The target was an RlpA-like protein containing a double-psi beta-barrel domain. Its site was a patch of strands and loops offering both nonpolar side chains and exposed backbone.

Target sequence: MNVLATSFADPADVAAFKRCKAKGKSDMACFKVGDNGIGKWGHNTAQEHTPMCALPRDVWKKAGKKGGDKVRVWRDNRSVVGILGDTMPLTANIKNGAGIDLNPAFAKALGFKPPFLTPVNWEWYTDVN

Starting minibinder, 63 residues: MTDEEVAAIYERIIEMNKAGKSIQELDDFLLNSPFGKENPGKSPQELFQLVAKRLAGVLFPNQ

Computed backbone of the complex, before any changes:
Amino acid sequence: MNVLATSFADPADVAAFKRCKAKGKSDMACFKVGDNGIGKWGHNTAQEHTPMCALPRDVWKKAGKKGGDKVRVWRDNRSVVGILGDTMPLTANIKNGAGIDLNPAFAKALGFKPPFLTPVNWEWYTDVN
Amino acid sequence: MTDEEVAAIYERIIEMNKAGKSIQELDDFLLNSPFGKENPGKSPQELFQLVAKRLAGVLFPNQ
């Protein structure tokens, strides 16, 4: 797959979400300004050690995949294996053209510094490949 | 270049990506664009970062 990669669960977005919540606002309101760092399957996506990505709901459902399943992302001379940790909207509803979101650990391992909208290859990574 | 002109270049990149263009084709397009020419000596990845930074308020309004 060749898709545009963006970042998610960045420290600034997590901090903005926390500040918004401290003002007593709803999660829905605070997702407009930040990210709580918790993926669809309960992963801490903001952590610094585990590469995690988000994929569109239609993409991981069609593949029969779920949280914890391995994903390889590469371009140039860097290749990184991480896990599916969160969901993106349906592909048709994504306005910025992104096909994968990368958490801080995944971006760091690929040499990307947020913000970015960078073309990458990705594939489901399995032990039987 | 203005933010509007940079946004137009990025919309073209989205179209090329949806049409199945390779990473090299997308990299070359950005390198040879007016944006790439204004930023000589930058790698394709660095140029994509600069585009994202210029368009952060447009592309990531609720990140």

The binder's helix 1 lay against target N2, L4, G97 and L117, helix 2 against target R75, P119 and V120, and helix 4 along the target stretch from F112 to P119. All structures and binding effects described here, however plausible, were computed and not measured. Each mutant was built on and compared with the current lead, initially the starting design, and every edit was to the binder.

N17Y sharply decreased predicted affinity. The asparagine, in helix 1, had hydrogen-bonded to the backbone of target N2 and rested against target L4. With tyrosine, no reliable bound arrangement emerged, perhaps because the ring was too bulky for this spot.

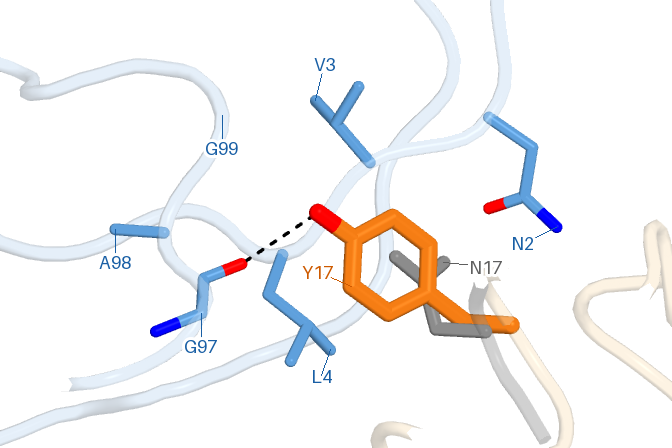
N17Y is shown near target N2, V3 and L4, with the old side chain gray, the new one orange and target residues blue. Each close-up shows one of several predicted models, with close polar atoms joined by dashes; the description keeps to bonds found in a majority of the models.

L26H+K53L made the design less likely to bind, by the model. Position 26 in helix 2 still met target P119, and position 53 in helix 4 still met target P115. Elsewhere, binder Y10 left target L4 and binder N17 lost its hydrogen bond. Neither edit could be blamed alone.

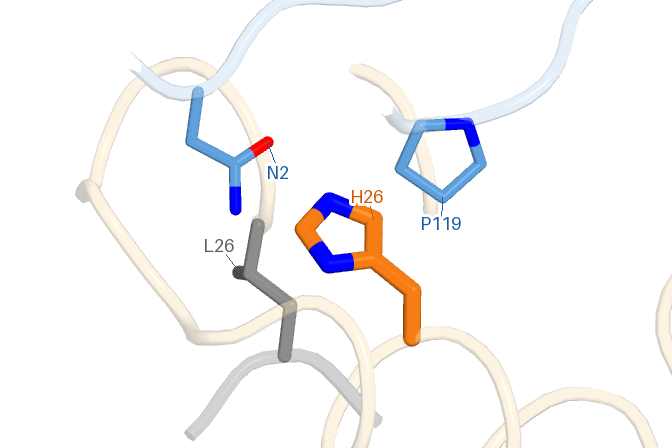
L26H is shown beside target N2 and P119.

With N62L, predicted affinity was about unchanged, and the edit was not kept. This loop position traded contact with target K32 for a faint brush against target D13 and V33, suggesting that the original contact contributed little.

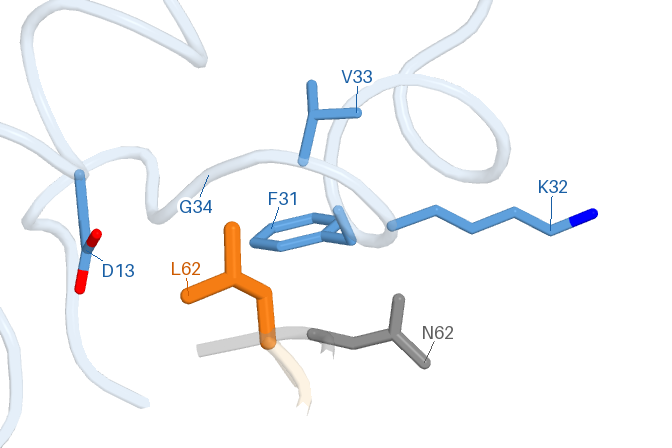
N62L is shown with target D13, K32 and V33.

A52S decreased predicted affinity. Serine preserved this helix 4 position's packing against target P115 and F116 and added a hydrogen bond to the backbone of target L117. Possibly that bond did not repay the cost of removing water from the hydroxyl.

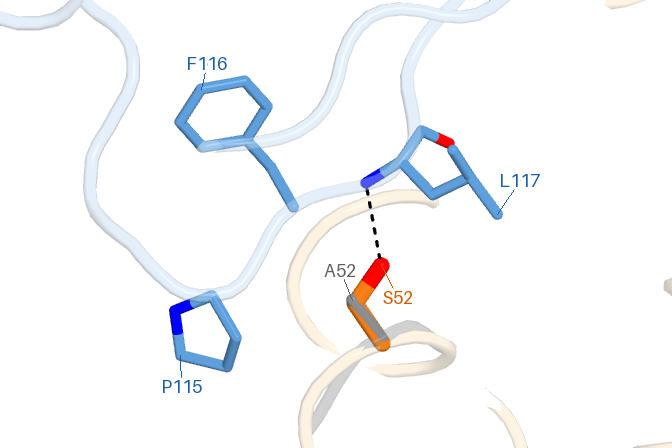
A52S is shown against target P115, F116 and L117.

By the model, L26W was far less likely to bind. Leucine had made a compact nonpolar contact with target P119, whereas the tryptophan mutant could not be placed with confidence. The much larger side chain probably did not fit.

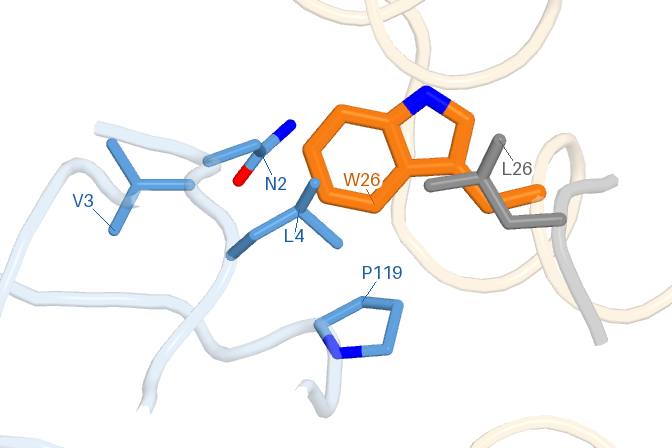
L26W is shown near target N2, L4 and P119.

Predicted affinity decreased steeply with F48M. The helix 4 phenylalanine had spanned target L117, T118 and P119, of which methionine reached only L117. Binder Y10 also lost target L4. A flat ring seemed to cover this stretch better than a flexible chain.

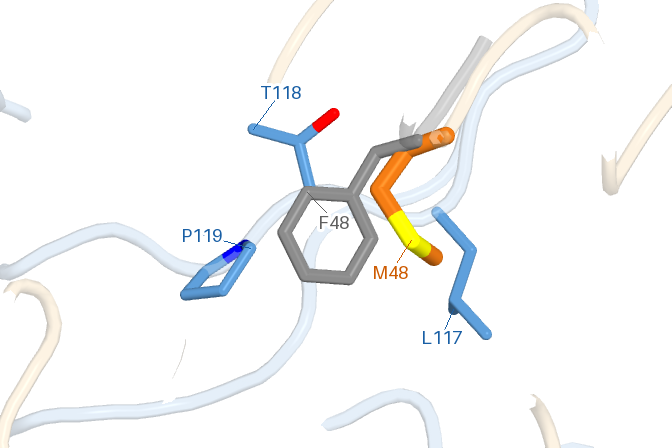
F48M is shown with target L117, T118 and P119.

Q49H increased predicted affinity and became the current lead. In helix 4, glutamine had leaned on target K113 and hydrogen-bonded to its backbone. Histidine did the same and extended both kinds of contact to target P115, while binder Q45 gained packing and a hydrogen bond with target T118. A polar ring plausibly suited a loop presenting both proline surface and backbone groups.

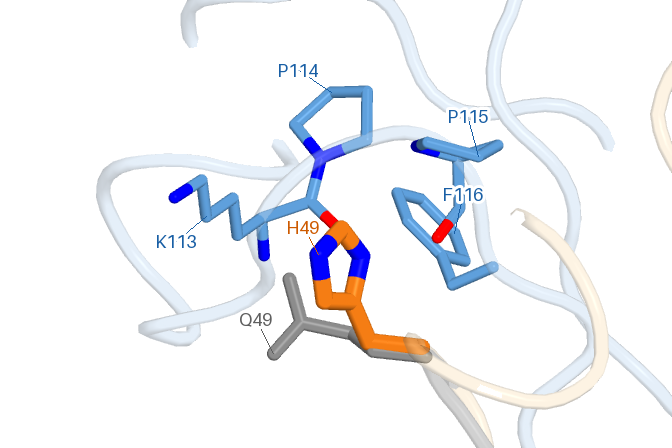
Q49H is shown beside target K113 through F116.

N17R+A52I greatly decreased predicted affinity. Arginine kept asparagine's contacts and added packing and hydrogen bonding with target N2, while isoleucine extended position 52's reach to target L117. However, the backbone of binder K21 lost its hydrogen bond to target N2. Crowding by either larger residue may have outweighed the gains.

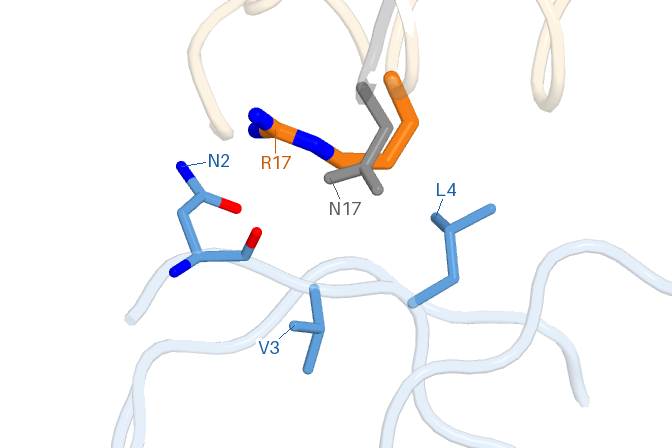
N17R is shown with target N2, V3 and L4.

The model rated N17I+F60L less likely to bind. Isoleucine still lay against target V3 and L4 but could not hydrogen-bond to the backbone of target N2. At loop position 60, leucine retained target L117 and gave up target T6. Binder Y10 regained target L4, while binder I14 lost target G97. Either edit could have been responsible.

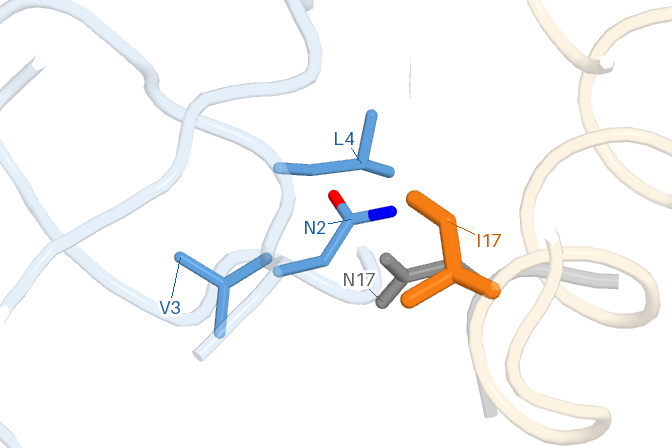
N17I is shown near target N2, V3 and L4.

H49F brought a large decrease in predicted affinity. Phenylalanine still touched target P115, but packing with target K113 and the hydrogen bonds to both backbones disappeared. Binder Q45 and F48 also lost packing with target T118 and L117, respectively. Histidine's value therefore seemed to depend on its polar nitrogens and not merely on its ring.

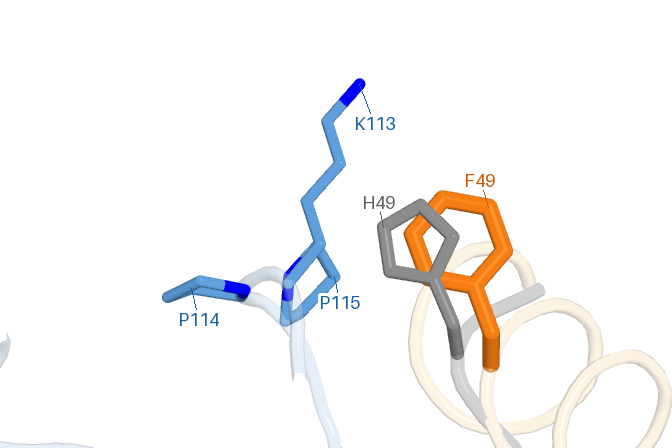
H49F is shown against target K113, P114 and P115.

Q45S left predicted affinity roughly level and was not carried forward. The helix 4 glutamine had contacted target F112 and T118, hydrogen-bonding to the latter. Serine only grazed these and target R75 and D76, so glutamine's contacts appeared dispensable.

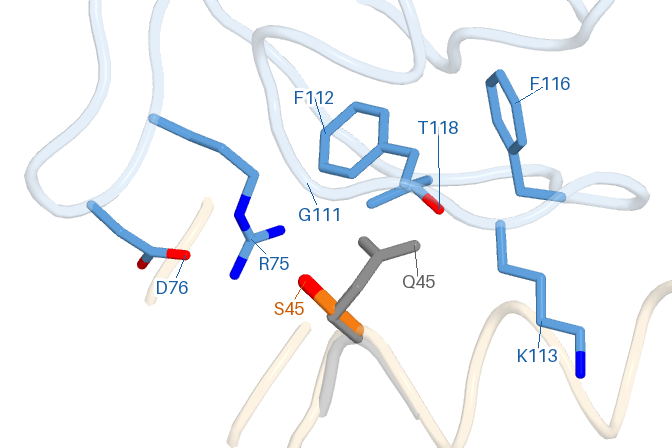
Q45S is shown among target R75, D76, F112 and T118.

Y10R was more likely to bind, by the model, and joined Q49H in the current lead. Arginine's long side chain lay against target L117, as tyrosine had. Further along helix 1, binder I14 gained target L4 and L117, although binder N17 lost its hydrogen bond to the backbone of target N2 and binder F48 lost target L117. The benefit may have been indirect, through better seating of helix 1.

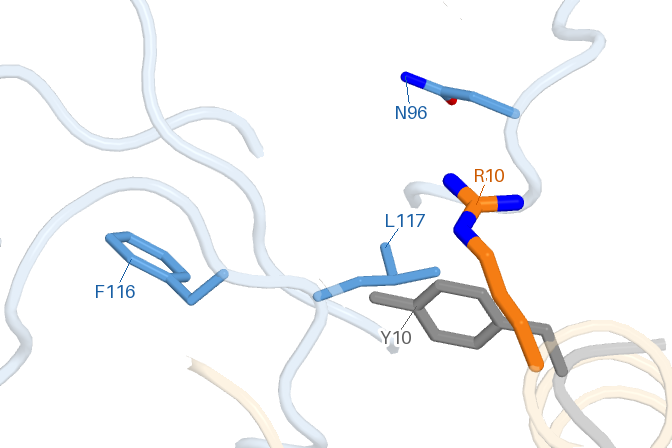
Y10R is shown with target N96, F116 and L117.

After I23H, predicted affinity decreased greatly. Isoleucine in helix 2 had nestled against target R75, P119 and V120, of which histidine retained only P119. That surface apparently preferred a branched nonpolar side chain to a polar ring.

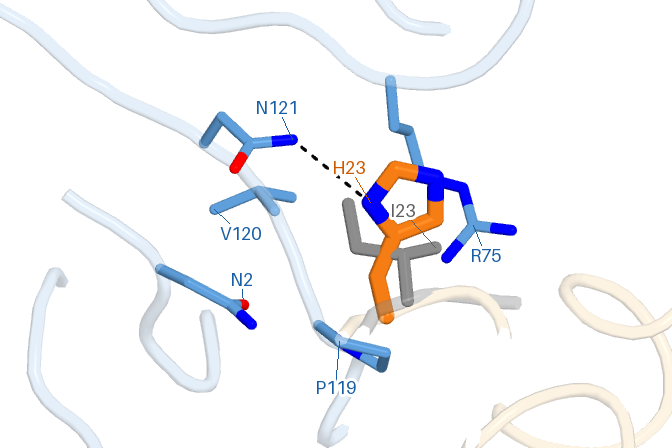
I23H is shown near target R75, P119 and V120.

N17F+K53I made binding far less likely, by the model. Phenylalanine contacted target N2, V3 and L4 without asparagine's hydrogen bond, and isoleucine stayed on target P115. The binder shifted, its I13 and I14 losing target L4 and its I14 also losing target G97. Given N17Y, the ring was the likelier culprit, though this pair could not establish that.

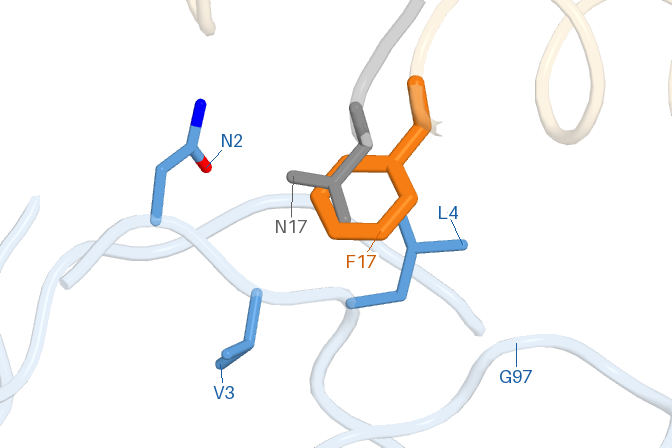
N17F is shown with target N2, V3, L4 and G97.

Predicted affinity held about steady with A52G, and the current lead stayed as it was. Alanine had sat against target P115 and F116, while glycine scarcely reached the proline, which binder K53 also lost. These contacts evidently added little.

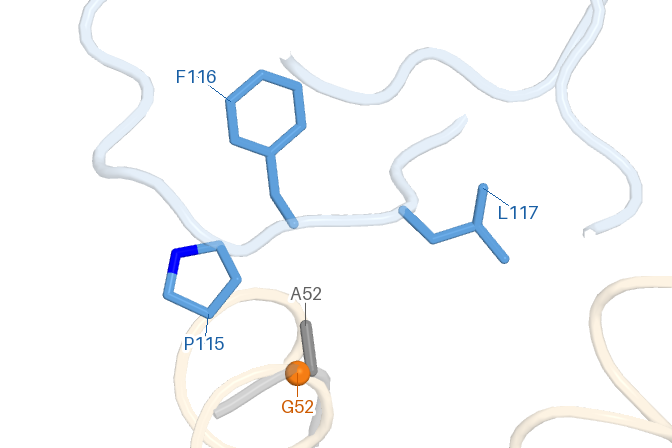
A52G is shown beside target P115, F116 and L117.

F48H+V51R increased predicted affinity, and both helix 4 edits entered the current lead. Histidine maintained ring packing against target T118 and P119. Valine had made no consistent target contact, whereas arginine reached out to hydrogen-bond with the backbone of target L117. Binder N17 recovered its bond to the backbone of target N2, and binder R10 left target L117. The new bond from position 51 was a plausible contributor, but neither edit was tested alone.

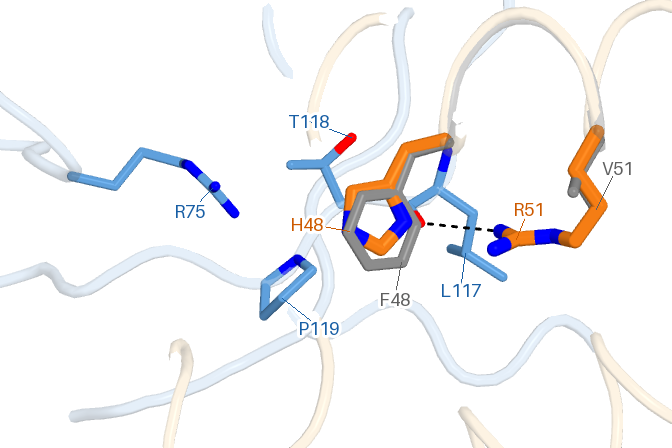
F48H+V51R is shown with target R75, L117, T118 and P119.

I14V+A52E was about as likely to bind as the current lead, by the model, and was not kept. The shorter valine held target L4 but lost target G97 and L117, while glutamate kept alanine's contacts and added target L117. Binder R10 regained target L117, and binder I13 lost target L4. The edits may have offset each other, or both may have been neutral.

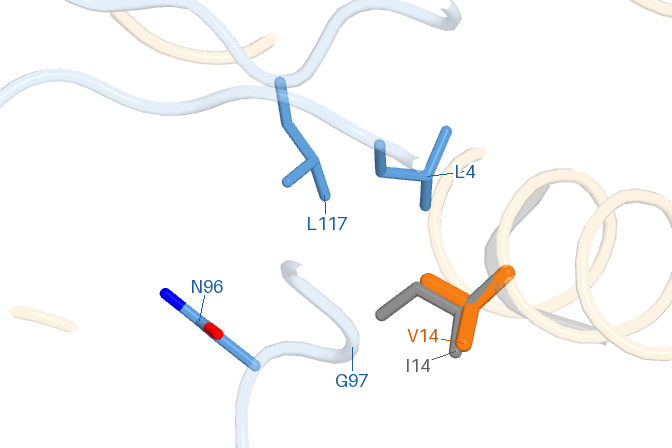
I14V is shown near target L4, G97 and L117.

The best design overall carried Y10R+F48H+Q49H+V51R. Its predicted affinity was far above that of the start, and its interface was modelled with confidence.

Final sequence: MTDEEVAAIRERIIEMNKAGKSIQELDDFLLNSPFGKENPGKSPQELHHLRAKRLAGVLFPNQ

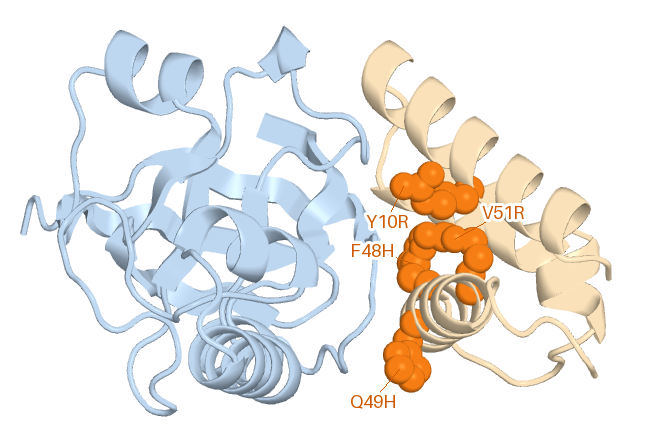
The final complex is shown with the target pale blue, the binder pale orange and side chains differing from the start as orange spheres.

Against this target, the predictions favored nonpolar packing bordered by hydrogen bonds to exposed backbone. Binder I23 and L26 supplied aliphatic side chains around target P119, and binder I13 and I14 covered target L4. The target backbone was met at N2 by a small amide at binder position 17, at K113 and P115 by histidine at binder position 49, and at L117 by arginine at binder position 51, an edit tested only with F48H. Binder position 48 did best with a ring over target T118 and P119, and arginine beat tyrosine at binder position 10. The salt bridge from binder D27 to target R75 persisted but was never tested.

In the binder, the predictions disfavored bulky replacements at 17 and 26, histidine at 23, methionine at 48, a purely nonpolar ring at 49 and serine at 52, while tolerating the edits tried at 45 and 62. They rewarded shape and polarity matched to each spot more reliably than added contacts alone.